Binder edits at a helical face of a Ruminococcus head-tail connector protein

The surface covered by this 77-residue minibinder is formed by two helices and adjoining loops of a head-tail connector protein from Ruminococcus sp., and mixes nonpolar side chains with charged ones. All structures and binding outcomes here are computed predictions, not measurements.

Target sequence: MAVSNEIEAVKVSLRINTVLFDDEISALIDSAKSDMAGAGVDVNDKNSTALVMQAIKFYCRAYFSVTADSEWARHYEDLRDAMAARGAQTE

Starting binder: SLETLVEILVMFINEEGGDEAALQLLRILREQGHDLDVLAEMLDEAAEENGYDVEESREIFDEIAAEVEAEEEEAAQ

This is the structural model for those sequences.
Amino acid sequence: MAVSNEIEAVKVSLRINTVLFDDEISALIDSAKSDMAGAGVDVNDKNSTALVMQAIKFYCRAYFSVTADSEWARHYEDLRDAMAARGAQTE
Amino acid sequence: SLETLVEILVMFINEEGGDEAALQLLRILREQGHDLDVLAEMLDEAAEENGYDVEESREIFDEIAAEVEAEEEEAAQ
């Protein structure tokens, strides 16, 4: 479910200037969205669009094979969980 | 943790184009019942610990907090 503007935003965040990693980045974006949805985040909520995009960037920083960094995994998980708590309350 | 979320908030405040993400995160923190005075003090500490300009970061936080408070007041009517 990665769209081209999401891929480009992640590439800017990771400072990638080539298309060689587009498939890996697209897969990472899809994984982030699936992980957020599984935690209870409404990834399509218009009131959370900026947060979801930032969470995607954190996820990609954490797990992109060239730059993998576990510090960003913790930041991603905490942001994901904050967004998920909001979703639970709306039920 | 709240401390981690405030670190993320100060990162958003200091990132180009991060104001909307900061606003959205602050709304979540307010929905969770966190006091703005407490959040402001934590933001000052997080900015200092992470090497951001404390005064500049706090000015942006205050602008965002005023917007959130205005939204909350309008919703209560």
């Amino acid at each position: 479910m990665a769209v081209s503007n999401e891929i480009e935003a992640v590439k800017v965040s990771l400072r990638i200037n080539t298309v060689l990693f587009d498939d890996e980045i697209s897969a990472l974006i899809d994984s982030a969205k699936s992980d957020m949805a599984g935690a209870g985040v409404d990834v399509n909520d218009k009131n959370s669009t900026a947060l979801v995009m930032q969470a995607i960037k954190f996820y990609c920083r954490a797990y992109f094979s060239v730059t993998a960094d576990s510090e960003w995994a913790r930041h991603y998980e905490d942001l994901r969980d904050a967004m998920a708590a909001r979703g639970a309350q709306t039920e | 943790s709240l401390e981690t979320l405030v670190e993320i908030l100060v990162m958003f405040i200091n990132e180009e184009g991060g104001d909307e993400a900061a606003l959205q995160l602050l709304r979540i923190l307010r929905e969770q019942g966190h006091d703005l005075d407490v959040l402001a003090e934590m933001l000052d500490e997080a900015a200092e610990e992470n090497g951001y300009d404390v005064e500049e970061s706090r000015e942006i936080f205050d602008e965002i907090a005023a917007e959130v408070e205005a939204e909350e007041e309008e919703a209560a009517q």

The binder's first helix lies against the target's Phe58, Trp72, His75 and Asp78, while its second runs from Asn47 and Ala50 across to Ala82 and Arg86. Below, residues numbered 47 and above are the target's, and lower numbers are the binder's unless stated. Each mutant is built on, and compared with, the best design so far, called the working design.

1. The first mutant has histidine in place of Thr4, isoleucine in place of Met11 and phenylalanine in place of Leu25. Thr4 hydrogen-bonds to the target's Arg74 and Asp78, Met11 rests on Trp72, and Leu25 only grazes Leu51 and Leu79. The predicted outcome is a gain in binding, and all three edits are carried forward. His4 keeps both hydrogen bonds, Ile11 adds Phe58 and His75, and Phe25 settles against Leu51, Leu79 and Ala82. Fuller burial of nonpolar surface is the likely reason, though no edit is isolated.

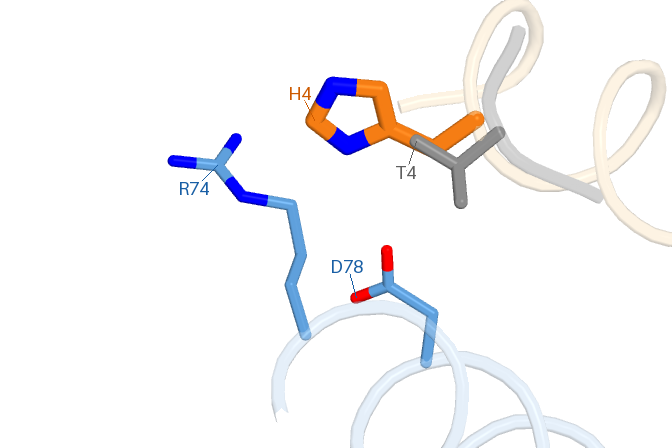
Histidine in place of Thr4 beside the target's Arg74 and Asp78, with the old side chain gray, the new one orange and target residues blue. These views use one predicted model apiece and draw its polar contacts as dashes; the discussion ignores those that don't recur across predictions.

2. Next come histidine in place of Leu5, tyrosine in place of Ile8 and tyrosine in place of Glu15. Leu5 touches Asp78, Ile8 sits among Phe58, His75, Asp78 and Leu79, and Glu15 brushes Gln54. Our model estimates that these edits diminish binding. Tyr8 adds hydrogen bonds to His75 and Asp78, but Glu7 and Ile11 lose hold of His75, suggesting that the bulky ring displaces its neighbours.

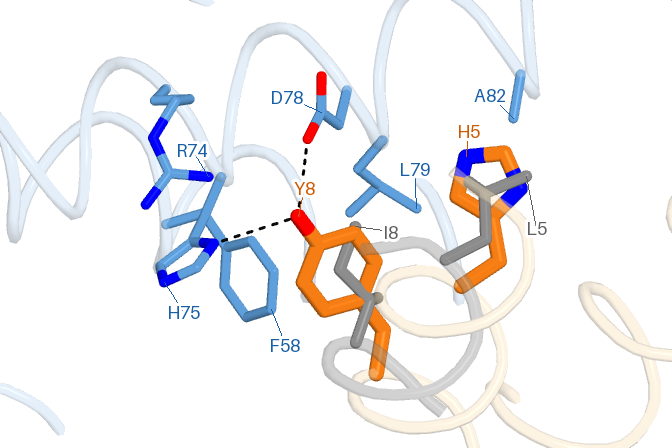
Tyrosine in place of Ile8 and histidine in place of Leu5, with the target's Phe58, His75, Asp78 and Ala82.

3. This mutant has leucine in place of Ile8, aspartate in place of Glu15 and asparagine in place of Gln24. Gln24 hydrogen-bonds to the target's backbone at Asn47, Ala50 and Leu51. In predicted binding, the mutant is impaired. Leu8 keeps isoleucine's partners and Asp15 bonds to Gln54, but Asn24 merely touches Leu51, its amide probably falling short of the backbone.

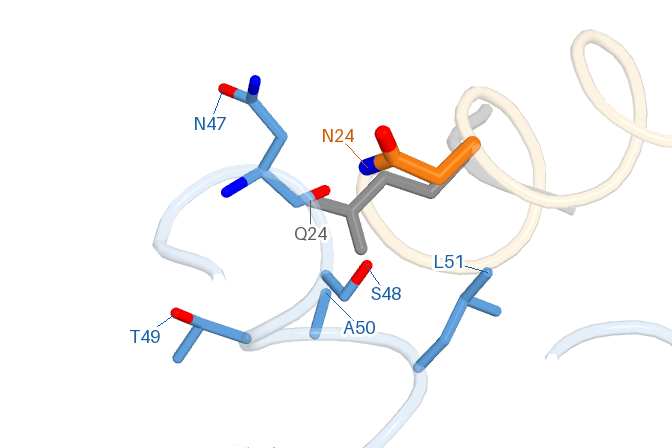
Asparagine in place of Gln24, beside target residues Asn47 to Leu51.

4. Here leucine stands in place of Ile11, glutamate in place of Ala21 and tyrosine in place of Ile28. Ile11 contacts Phe58, Trp72 and His75, Ala21 faces Ala50, and Ile28 lies on Ala82, Met83 and Arg86. Assuming the binder acquires these edits, the complex is expected to be far less stable. No reliable binding arrangement emerges, so contacts cannot explain the result, although the larger side chains at 21 and 28 may crowd the interface.

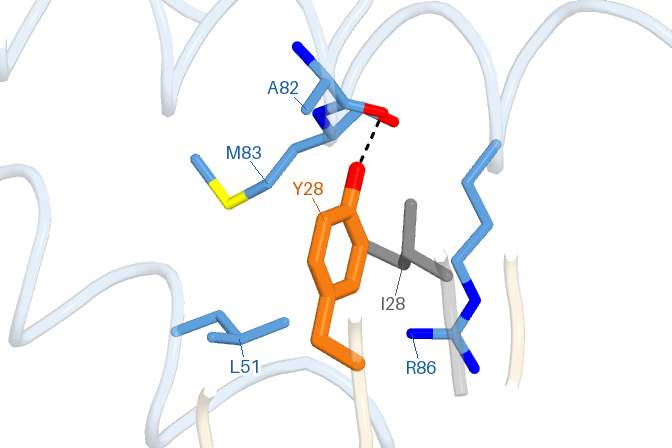
Tyrosine in place of Ile28, with the target's Leu51, Ala82, Met83 and Arg86.

5. The edits are glutamate in place of His4, leucine in place of Phe12 and glutamate in place of Gln24. His4 bonds to Arg74 and Asp78, Phe12 covers Leu51, Gln54, Phe58 and Leu79, and Gln24 holds the target's backbone. Taken together, they appear binding-neutral in the model and are not adopted. Glu4 pairs with Arg74 but lies near the like-charged Asp78, and Glu24 keeps two backbone partners. Leu12 retains only Gln54, while Glu15 gains a salt bridge to Arg61, so gains and losses plausibly cancel.

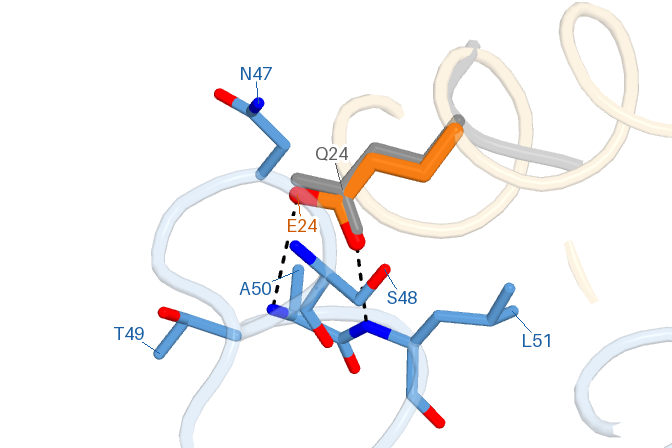
Glutamate in place of Gln24, beside target residues Asn47 to Leu51.

6. This mutant has threonine in place of Glu7, which touches His75 near Glu71, leucine in place of Ile8, which reaches Phe58, and arginine in place of the lightly engaged Glu15. Carrying these, it is predicted to bind more weakly than the working design. Arg15 bonds to Gln54, but Thr7 makes no lasting contact, Leu8 misses Phe58 and His4 loses its bond to Asp78. The first helix seems less well seated.

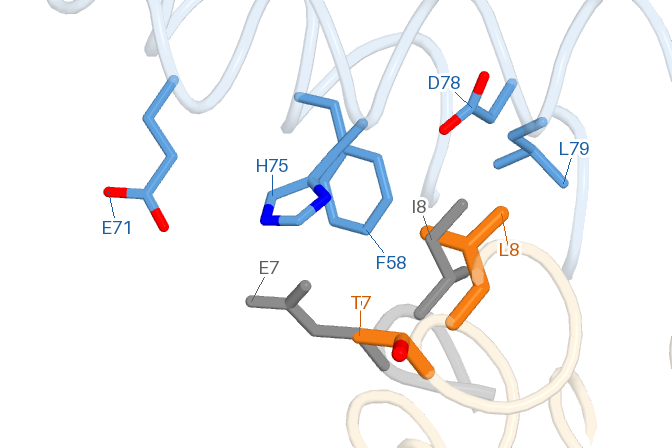
Leucine in place of Ile8 and threonine in place of Glu7, with the target's Phe58, Glu71, His75 and Asp78.

7. Next are tyrosine in place of Glu7, methionine in place of Gln24 and glutamate in place of Arg27. The old residues respectively touch His75, bond to the target's backbone and skim Arg86. The computed outcome is a loss of binding. Tyr7 stays on His75 and Glu27 forms a salt bridge with Arg86. Met24 fills glutamine's space without its hydrogen bonds, which may outweigh the new bridge.

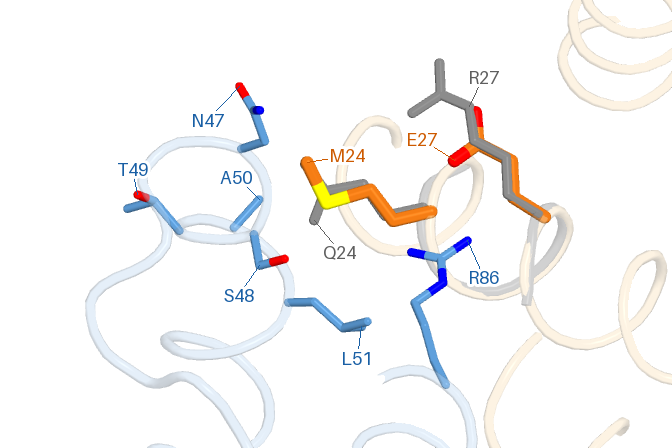
Methionine in place of Gln24 and glutamate in place of Arg27, with the target's Asn47 to Leu51 and Arg86.

8. This mutant has serine in place of Ile8 and leucine in place of Phe12, two residues that share the target's Phe58 and Leu79. Our model estimates that the pair boosts binding, and both join the working design. Ser8 hardly meets the target, while Leu12 contacts Gln54, Phe58 and Leu79. Glu15 now lies against Gln54 and Phe58 and forms a salt bridge with Arg61. That bridge also accompanies Leu12 in mutant 5, so the smaller residue may let Glu15 approach.

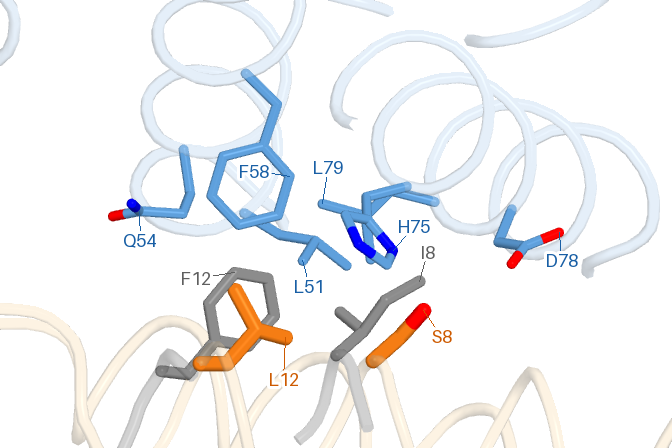
Leucine in place of Phe12 and serine in place of Ile8, with the target's Gln54, Phe58, His75 and Leu79.

9. The edits are isoleucine in place of Leu12 and serine in place of Glu15, both of which contact Gln54 and Phe58. As modelled, binding is impaired. Ile12 keeps leucine's partners, whereas Ser15 only brushes Gln54. Losing the Arg61 salt bridge is the likelier cause.

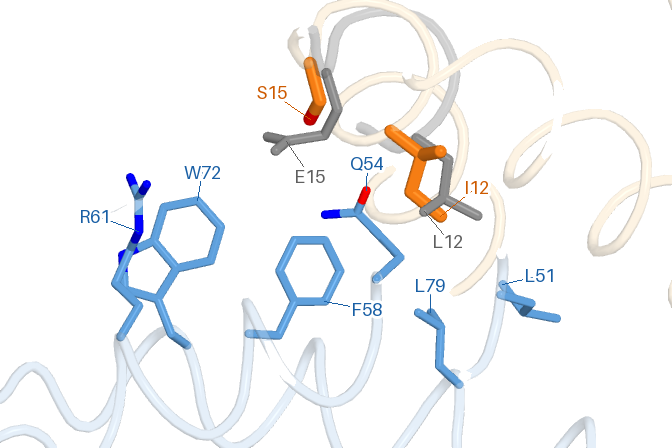
Isoleucine in place of Leu12 and serine in place of Glu15, with the target's Gln54, Phe58, Arg61 and Leu79.

10. Here phenylalanine stands in place of His4, methionine in place of Leu5 and isoleucine in place of Glu31. His4 rests on Arg74, Leu5 grazes Asp78 and Ala82, and Glu31 pairs with Arg86. With these edits, the complex is expected to be less stable. Met5 gains Ala82, but Phe4 and Ile31 make only glancing contact. Nonpolar groups probably suit these charged edges poorly.

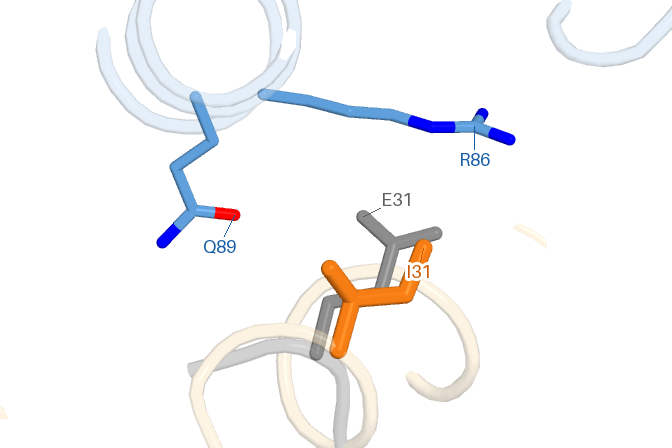
Isoleucine in place of Glu31, with the target's Arg86 and Gln89.

11. This mutant has leucine in place of Glu7, lysine in place of Glu15 and tyrosine in place of Phe25. The glutamates now pair with Arg74 and Arg61 respectively, and Phe25 covers Leu51, Leu79 and Ala82. Together, the edits appear to disfavor binding strongly in the model. Tyr25 keeps the ring's partners, but both salt bridges vanish. Lys15 turns to Trp72, perhaps repelled by Arg61.

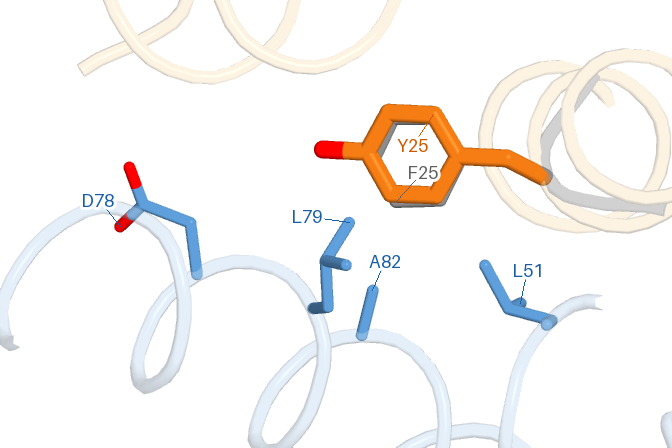
Tyrosine in place of Phe25, with the target's Leu51, Asp78, Leu79 and Ala82.

12. Next come aspartate in place of Glu20, which leans on Ala50, and aspartate in place of Gln24, the link to the target's backbone. Carrying both, the mutant is predicted to be a weaker binder than the working design. Asp20 scarcely reaches Ala50, and Asp24 keeps only Leu51. As with Asn24, the side chain seems too short for the backbone bonds.

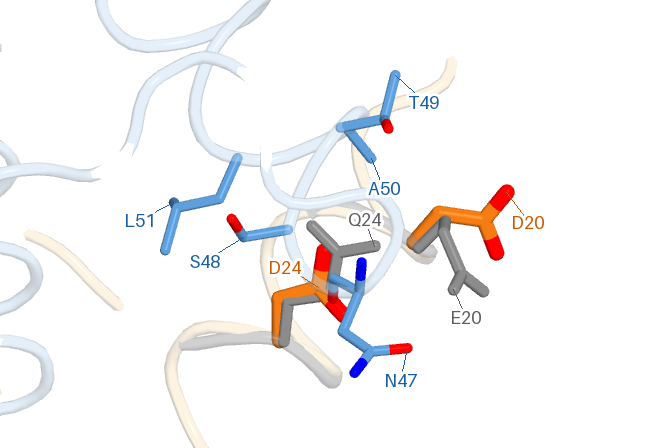
Aspartate in place of both Gln24 and Glu20, beside target residues Asn47 to Leu51.

13. The edits are aspartate in place of Glu7, aspartate in place of Ala21 and glutamine in place of Arg27. Glu7 pairs with Arg74, Ala21 nestles against Ala50, Leu51 and Gln54, and Arg27 skims Asn47 and Arg86. The predicted outcome is a large loss of binding. The binder cannot be placed with confidence, leaving the cause uncertain, but burying a charge in alanine's small space could be costly.

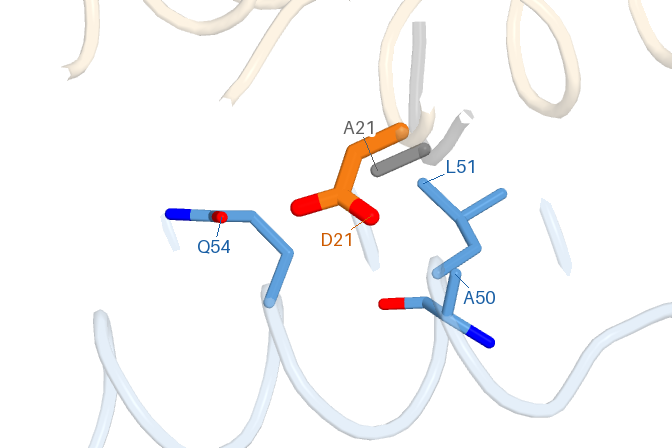
Aspartate in place of Ala21, with the target's Ala50, Leu51 and Gln54.

14. This mutant has leucine in place of Glu7, the partner of Arg74, tyrosine in place of Phe25, which lies on Leu51 and Leu79, and tyrosine in place of the peripheral Arg27. Our model estimates that these diminish binding. Tyr25 again keeps its partners and Tyr27 adds little, while positions 4 and 7 both release Arg74. The loss is smaller than in mutant 11, which shares Leu7 and Tyr25, pointing to an additional cost of Lys15 there.

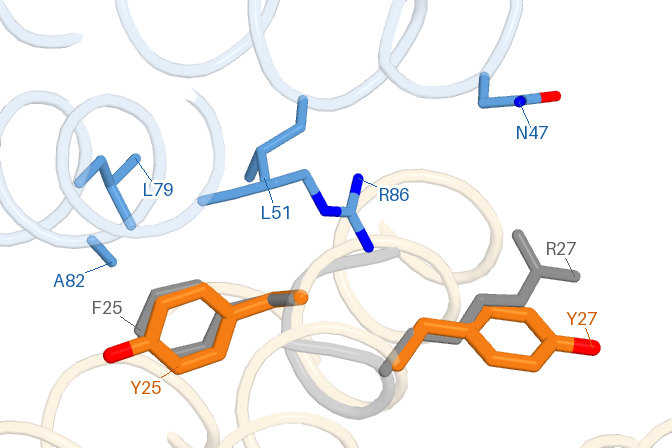
Tyrosine in place of both Phe25 and Arg27, with the target's Leu51, Leu79, Ala82 and Arg86.

15. Here asparagine stands in place of Ile11, tyrosine in place of Glu15 and leucine in place of Ala21. The old residues respectively touch the target's aromatic cluster, pair with Arg61 and fit against Ala50. Predicted binding is severely impaired, and no dependable complex is obtained. Lost nonpolar contact, a lost charge or added bulk could each be responsible.

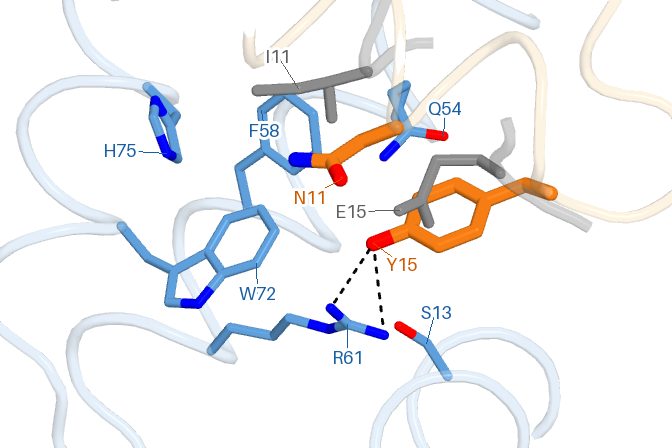
Tyrosine in place of Glu15 and asparagine in place of Ile11, with the target's Phe58, Arg61, Trp72 and His75.

16. The edits are methionine in place of Glu20, lysine in place of Ala21 and methionine in place of Gln24, three positions that all touch Ala50. Assuming the binder acquires them, the complex is expected to be much less stable. Lys21 bonds to Gln54 but approaches the like-charged Lys57. All three lose Ala50, the backbone bonds disappear and Phe25 leaves Leu51, suggesting that the second helix is pushed away.

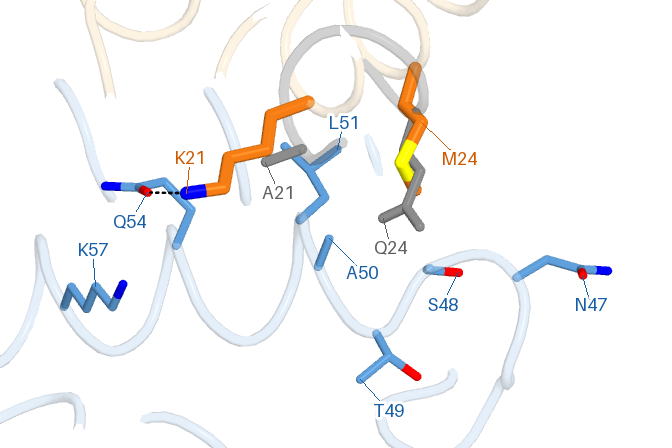
Methionine in place of Gln24 and lysine in place of Ala21, with the target's Ala50, Leu51, Gln54 and Lys57.

The best design overall is mutant 8, carrying His4, Ser8, Ile11, Leu12 and Phe25. It is predicted to bind far better than the starting design, through a confidently modelled interface.

Final binder: SLEHLVESLVILINEEGGDEAALQFLRILREQGHDLDVLAEMLDEAAEENGYDVEESREIFDEIAAEVEAEEEEAAQ

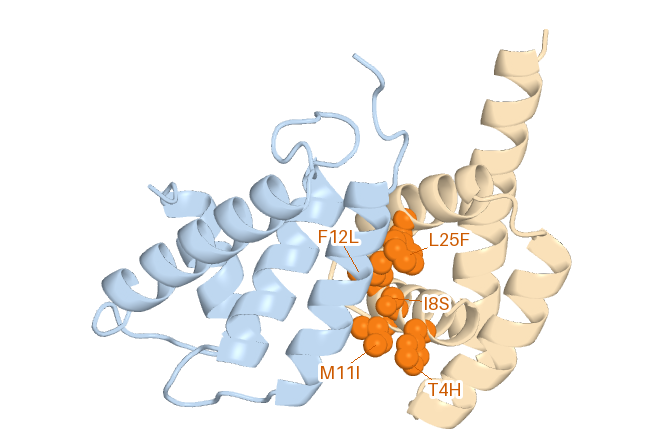
The whole final complex, with the target pale blue, the binder pale orange and side chains that differ from the start as orange spheres.

The predictions favor a nonpolar centre, with the binder's Ile11 against the target's Phe58, Trp72 and His75, Leu12 on Phe58 and Leu79, Phe25 on Leu51, Leu79 and Ala82, and Ile28 on Ala82 and Met83. Small serine suits position 8 when paired with Leu12. Around this centre, glutamates at 7, 15 and 31 meet Arg74, Arg61 and Arg86, and His4 rests on Arg74. Position 24 appears to need a long polar side chain, such as glutamine, that reaches the target's backbone at Asn47, Ala50 and Leu51.

Because edits always come in groups, individual assignments remain inferences. The predictions nonetheless argue against shortening Gln24 or making it nonpolar, and against removing the acidic partners of the target's arginines. Above all they favor keeping position 21 small, since every mutant with something larger than alanine there fares far worse.